The target is a PIN domain-containing protein from Alphaproteobacteria.

Target sequence: MKLLLDTHALLWWLSDDPRLEQQARALIANPHTSVLASAVSLWEIVVKVRIGKLDAEIDAIVKAIEQQGFTILPIDPAHLTALAGLQRLPDHRDPFDHLLIAQALAEGATLMSEDRNMPRYPVTLLTCTDGPG

Starting minibinder: SEVERLKREIFRLLERIERKLKKQKLTGDEKELAREFLEVSYEATREIEDEEALREILRFFRRMLKVGNLMASVDAAYEMARKLLEEERRRQ

Co-folded model of the target and the binder:
């Protein structure tokens, strides 16, 4: 399985945050799961650090991703082609989310996210929490 | 050597995994699977000389330590370790 983590899921995994729950963690840990961490997420993290909304060391995050054996996914022209064709939702304006969704579609990857907007797109989704309330 | 360095790190992770498994409340069947997993994993780490196989083990054990209930990963880990050990023995 090819699994793309959104920015929150990535950070929750690296920081052992309990908001990423047990079923999601078992999927990420499975040796048959190819885990992707996007350069788009790294860019979002850098932006949030620069504007004071996140306290993080970028070099430490990159090193942690590599130590976990995650693939850092660059931005490919095919991802941008998918983004150009992505349906527009006027009330969802986050460009980081849009490109992550486009990458998941172009790569045939499942997107792991708890964001309420992701189900509105034609992407295969897995949640970070263990299930229906 | 790089092989020796990888083995040292894998042994360190196995000791941590073993300690965490001992703290979990396990059924009799789960205890047996955990014991078999640990035996195969220590044996594989001692015997494997293939650098890429050792890196695969290391990456998986690092992920495994971030799972709250380690038994969710033990069956997959056992199968991985046993497969890699069998491949090593065929090369020797």
């Amino acid at each position: 399985m090819k699994l793309l983590l959104d920015t929150h899921a990535l950070l929750w995994w690296l920081s052992d945050d309990p908001r990423l729950e047990q079923q999601a963690r078992a999927l990420i840990a499975n040796p048959h799961t190819s885990v992707l961490a996007s350069a788009v997420s790294l860019w979002e993290i850098v932006v949030k650090v620069r504007i004071g909304k996140l306290d993080a060391e970028i070099d430490a995050i990159v090193k942690a991703i590599e130590q976990q054996g995650f693939t850092i996914l660059p931005i490919d022209p095919a991802h941008l082609t998918a983004l150009a064709g992505l349906q527009r939702l006027p009330d969802h304006r986050d460009p980081f989310d849009h490109l992550l969704i486009a990458q998941a579609l172009a790569e045939g990857a499942t997107l792991m996210s708890e964001d309420r907007n992701m189900p509105r797109y034609p992407v295969t989704l897995l949640t970070c929490t263990d299930g229906p309330g | 050597s790089e092989v020796e360095r990888l083995k040292r790190e894998i042994f360190r992770l196995l000791e941590r995994i073993e300690r965490k498994l001992k703290k979990q409340k396990l059924t009799g069947d789960e205890k047996e699977l955990a014991r078999e997993f640990l035996e195969v994993s220590y044996e594989a780490t001692r015997e494997i000389e293939d650098e890429e196989a050792l890196r695969e083990i290391l990456r998986f054990f690092r992920r495994m330590l971030k799972v709250g209930n380690l038994m969710a990963s033990v069956d997959a880990a056992y199968e991985m370790a046993r497969k890699l050990l069998e491949e090593e023995r065929r090369r020797q």

All structures and binding effects described here are computed, not measured.

Q: With the starting design as the reference, what happens when two arginines on binder helix 3 give way to hydrophobic residues, R62F and R63M?

A: Predicted binding is far weaker. In the reference, R62 hydrogen-bonds to the backbone of target Q67. R63 lies against target W13, A29 and F70 and hydrogen-bonds to the backbone of I28, T33, Q68 and G69. Neither new side chain can donate such bonds, which may be why the variant has no reliable placement on the target.

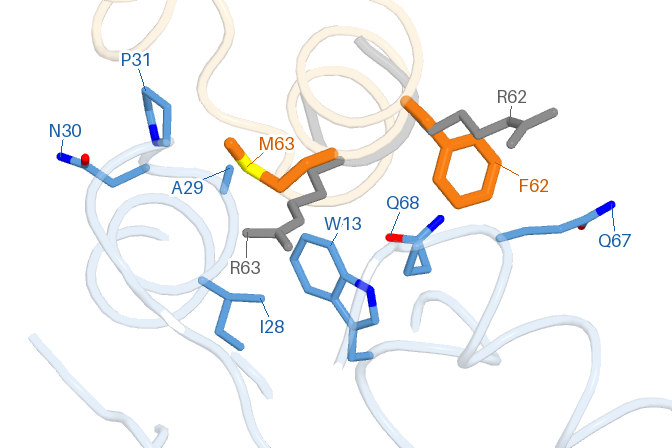
R62F and R63M, overlaid on the reference pose near target W13, I28, Q67 and Q68, with old side chains gray, new ones orange and target residues blue. The close-ups each come from a single predicted structure, whose polar contacts are dashed; the text counts only contacts that most of the models share.

Q: What does S73V do on binder helix 4?

A: It brings a large predicted loss. S73 only grazes target A29, and the valine variant has no dependable bound structure to inspect. So faint a starting contact does not explain the drop.

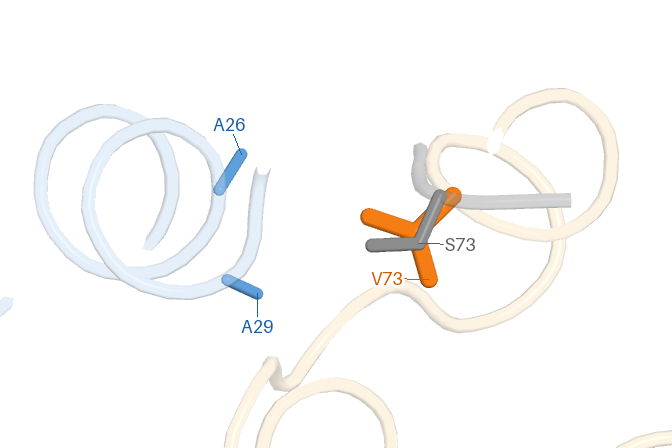
S73V, overlaid on the reference pose beside target A26 and A29.

Q: How do R59I and F60N fare together on helix 3?

A: Predicted affinity increases greatly, and this variant becomes the reference. I59 rests on target G69, as the arginine did. F60 was pressed against target A29, N30 and P31, whereas the smaller N60 just brushes A29 and P31. Perhaps the ring crowded that surface, or the charge at 59 was unwelcome, but the two effects cannot be separated.

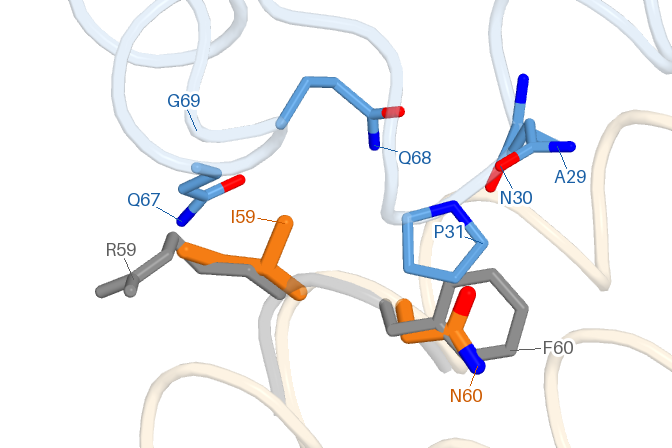
R59I and F60N with target A29, N30, P31 and G69.

Q: What comes of shortening the binder's arginine 63 with R63A?

A: Predicted binding is sharply reduced. R63 reaches target W13, A29 and F70 and bonds to the backbone of I28, Q68 and G69. Alanine has neither the length nor the side-chain donors for this, a likely reason that no convincing complex emerges.

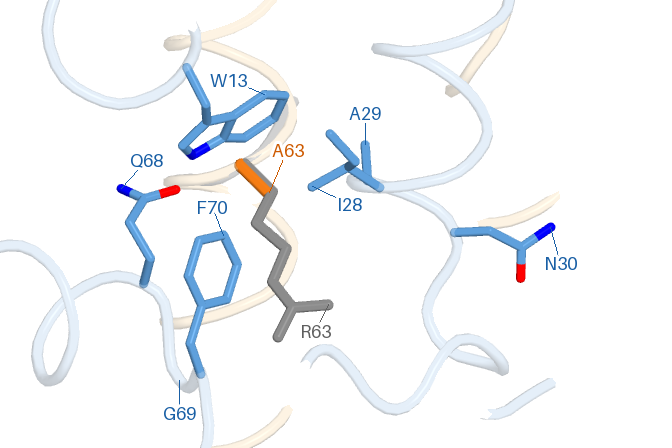
R63A, overlaid on the reference pose among target W13, I28, G69 and F70.

Q: What about K66Y on helix 3, paired with A76H on helix 4?

A: The pair is predicted to be very harmful. Binder K66 forms a salt bridge with target D16, hydrogen-bonds to the backbone of W13 and L14, and lies along W13 and Q68. Binder A76 touches target P31. The variant cannot be placed with confidence. Losing the lysine's charge is a plausible cause, though the bulkier histidine may contribute.

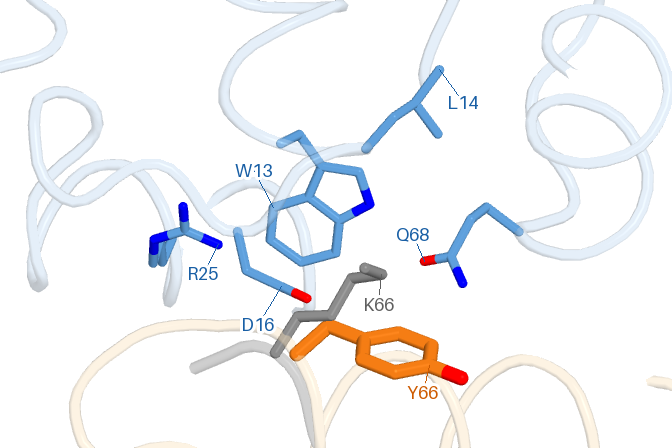
K66Y, overlaid on the reference pose near target W13, L14 and D16.

Q: How does a branched hydrophobic side chain, R63V, compare with the arginine?

A: Predicted affinity decreases steeply, and the binding geometry becomes uncertain. Valine might seem a match for target W13 and F70, but it is short and cannot take over arginine's hydrogen bonds to the target backbone. Hydrophobic character alone appears insufficient here.

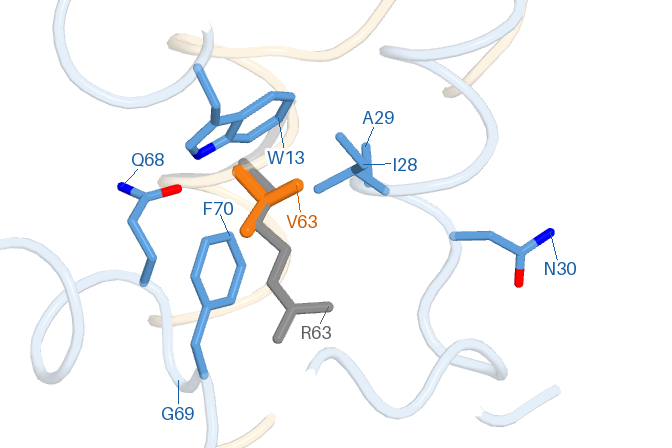
R63V, overlaid on the reference pose near target W13, A29, Q68 and F70.

Q: On helix 4, what is the effect of A77Q?

A: Predicted binding is stronger, so Q77 joins the reference. Alanine had no consistent contact, while glutamine hydrogen-bonds to the backbone of target A29 and leans on P31. Its length and amide tip probably let it use a backbone group that was out of reach. Elsewhere, binder N60 settles against target P31 as binder A76 eases away, and R63 regains its bond to the backbone of target T33.

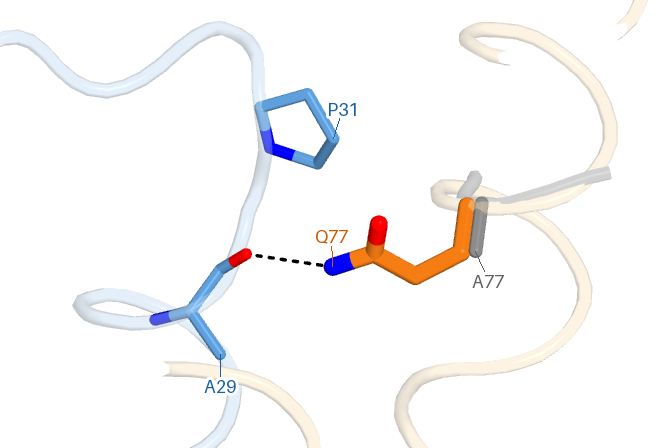
A77Q beside target A29 and P31.

Q: What happens with a polar replacement on helix 3, R63N?

A: The result is a large predicted loss, with no trustworthy bound arrangement. Asparagine can donate hydrogen bonds, but it is neutral and much shorter than arginine. It probably cannot span the target backbone from I28 and T33 to Q68 and G69.

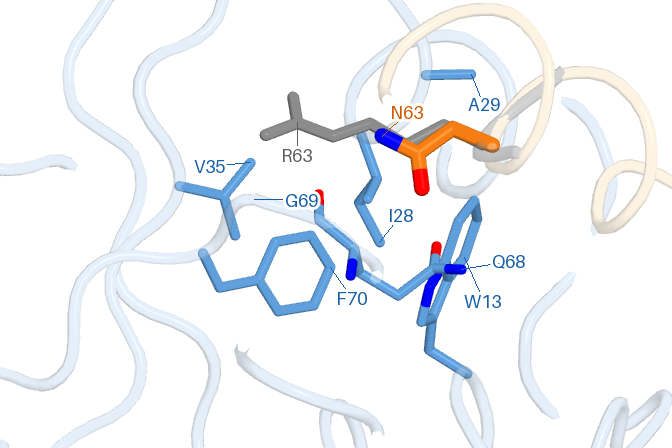
R63N, overlaid on the reference pose near target I28, V35, Q68 and G69.

Q: How does the binder respond to K66R together with A76I?

A: Predicted binding is reduced, and neither replacement is kept. R66 preserves the salt bridge to target D16 and the backbone bonds to W13 and L14, but its packing shifts from target Q68 to L14. I76 presses on target P31 and H32, where alanine only skimmed N30 and P31. The contacts show no obvious defect, and either larger side chain could be responsible.

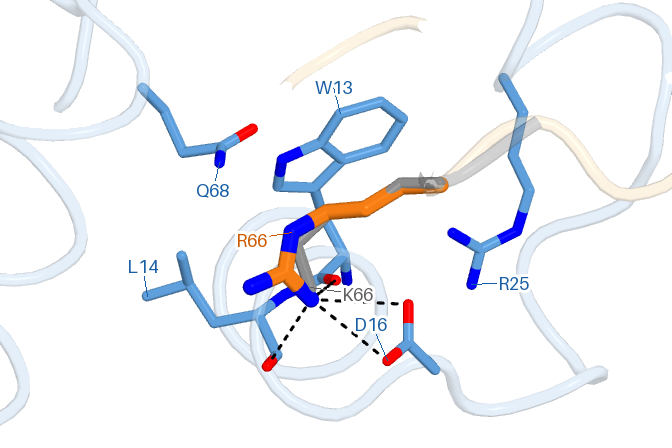
K66R with target W13, L14, D16 and Q68.

Q: What does S73V do in a reference that carries I59, N60 and Q77?

A: This time it is predicted to be helpful, and it is carried forward. Serine hardly reached target A29, while valine sits against both A26 and A29, a sensible match of small nonpolar groups. Binder A76 also returns to target P31. The same replacement caused a large predicted loss in the starting design, so its value depends on the surrounding residues, perhaps through how they seat helix 4.

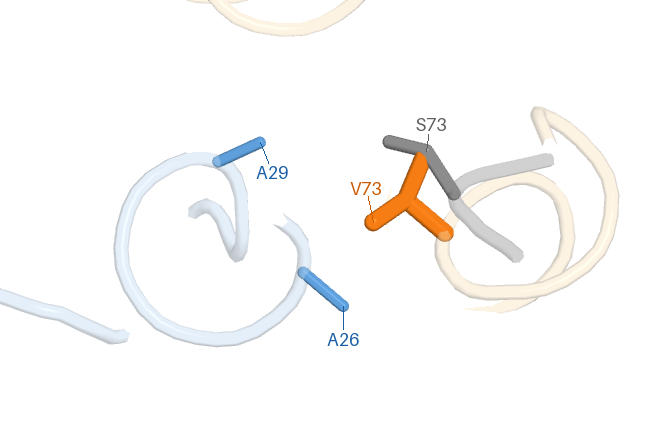
S73V beside target A26 and A29.

Q: What follows from enlarging a residue on each of helices 3 and 4, with I59Y and A72L?

A: Predicted affinity increases, making this variant the reference. Y59 extends isoleucine's contact with target Q68 and G69 to include Q67. L72 covers target Q22 and A26, where alanine scarcely met A26. Binder R63 loses its bond to target I28, and binder A76 its contact with P31. The broader packing seems to outweigh those losses, although neither replacement can be credited alone.

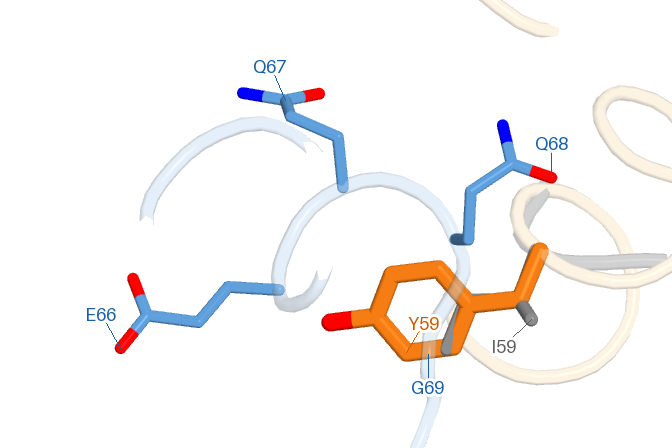
I59Y alongside target E66, Q67, Q68 and G69.

Q: Where does M64V, on helix 3, leave the design?

A: Predicted binding is essentially unchanged, and the reference keeps M64. Both side chains make only glancing contact with target A29, suggesting a minor role at the interface. In the variant, binder A76 picks up target P31 while V73 lets go of target A29.

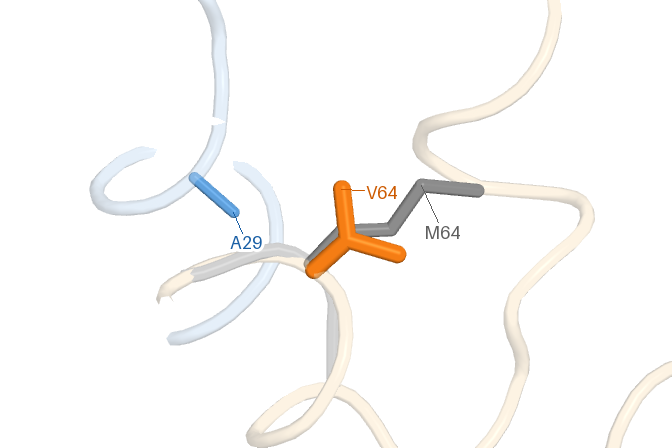
M64V near target A29.

Q: What if helix 3 takes two aliphatic replacements, Y59L and K66V?

A: Predicted binding is much weaker. L59 retains target G69 but gives up Q67 and Q68. V66 still touches target W13, and its backbone still bonds to R25, but the D16 salt bridge and the bonds to W13 and L14 disappear. These polar losses are a likely cause, consistent with the milder setback of the variant carrying K66R, though position 59 may share the blame.

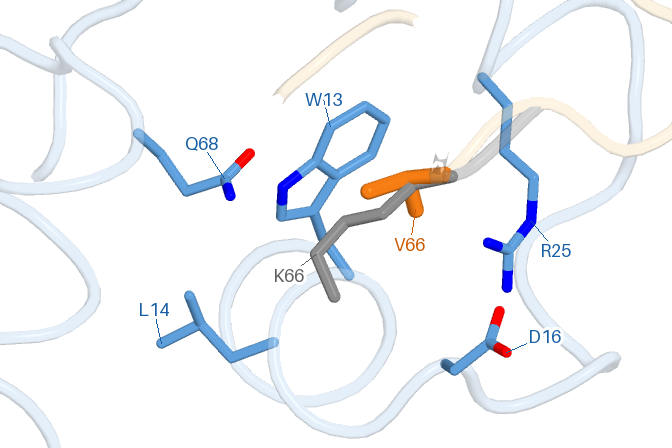
K66V with target W13, L14, D16 and R25.

Q: How do two tyrosines fare, G68Y in the binder loop between helices 3 and 4, and M80Y on helix 4?

A: Together they produce a large predicted loss. Y68 keeps the backbone hydrogen bond to target Q22 and adds packing against Q22 and R25. Y80 meets target P31 as methionine did, and binder A76 gains contact there too. The contacts do not account for the result. One possibility is that the loop needs glycine's backbone freedom, but the ring at 80 could also be at fault.

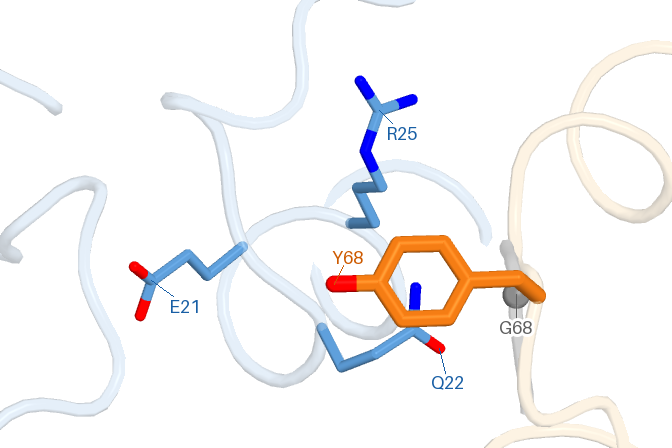
G68Y near target E21, Q22 and R25.

Q: What does a hydroxyl-bearing side chain do on helix 3, in R63T?

A: Predicted affinity decreases greatly. In this reference, R63 nestles against target W13, A29 and F70 and bonds to the backbone of Q68 and G69. Threonine is presumably too short to do the same, and the variant finds no well-defined position on the target.

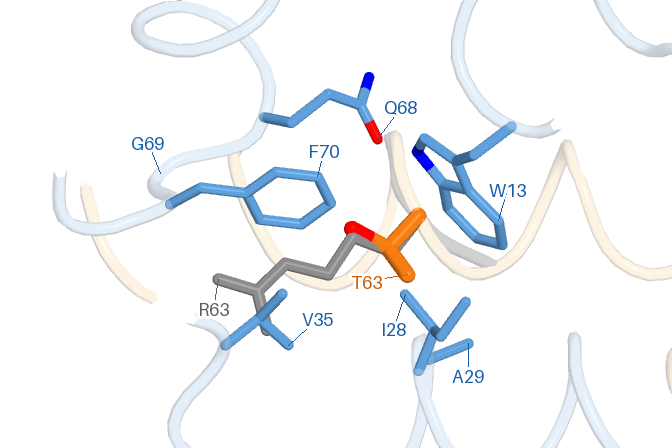
R63T, overlaid on the reference pose near target W13, Q68, G69 and F70.

Q: What is the effect of removing a negative charge from binder helix 2 with E47V?

A: It is predicted to be harmless, but offers no clear gain and is not kept. Neither glutamate nor valine makes lasting contact with the target, which probably explains the indifference.

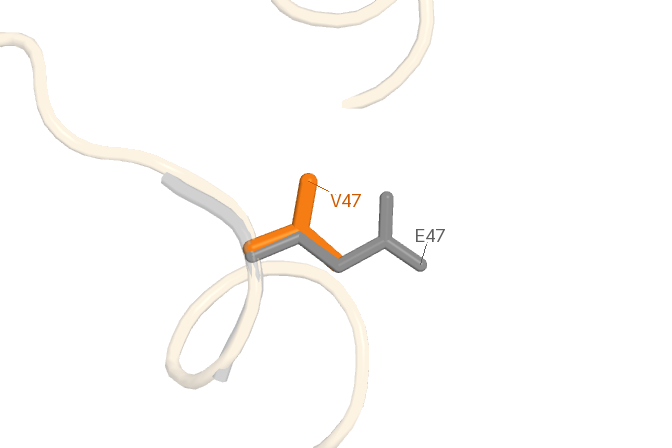
E47V, with no target residue close enough to be drawn.

Q: And what happens with V67W, in the loop after helix 3?

A: Predicted binding is greatly reduced. Binder V67 rests against target R25. Tryptophan can stack well with arginine in general, yet this variant yields no credible complex. The ring may be too bulky for the space, or may disturb the loop next to binder K66.

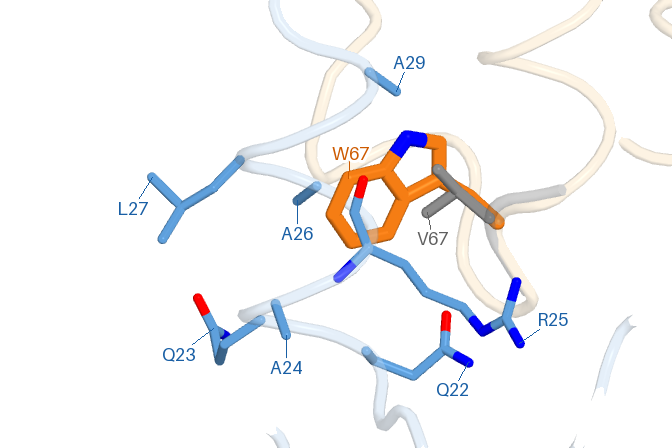
V67W, overlaid on the reference pose near target Q22, R25, A26 and A29.

The best design of the series is the variant that introduced I59Y and A72L. Relative to the start it carries R59Y, F60N, A72L, S73V and A77Q, and its predicted binding is far stronger, with a confidently modelled interface.

Final sequence: SEVERLKREIFRLLERIERKLKKQKLTGDEKELAREFLEVSYEATREIEDEEALREILYNFRRMLKVGNLMLVVDAQYEMARKLLEEERRRQ

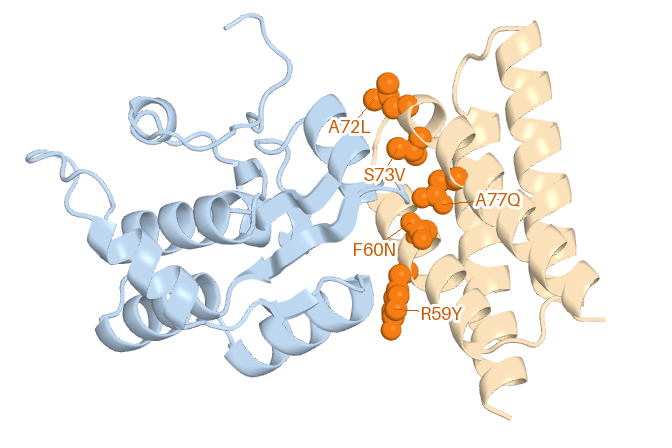
The final complex, with the target pale blue, the binder pale orange and the side chains that differ from the start shown as orange spheres.

For this target, the predictions favor two long, positively charged side chains on binder helix 3. Position 63 calls for arginine, which combines packing against target W13, A29 and F70 with hydrogen bonds to the backbone of Q68 and G69. Lysine looks best at 66, where it pairs with target D16 and the backbone of W13 and L14, although it was only ever replaced alongside another residue. Binder R62 and Y59 add contact around target Q67.

Around these anchors, the favored design has compact V67 and G68 in its loop, with the backbone of binder G68 and N69 bonding to target Q22. On helix 4, aliphatic L72 and V73 cover the target helix at A26 and A29, and Q77 supplies an amide for the backbone of A29. Binder N60, Q77 and M80 gather around target P31.

The predictions argue against short side chains at 63, whether polar or nonpolar, and against tryptophan at 67. More tentatively, because the evidence comes from paired replacements, they disfavor a neutral residue at 66 and added bulk at 60, 68, 76 or 80. Valine at 73 is favored only in the later setting that includes N60 and Q77, so a replacement is best judged in the design that will carry it.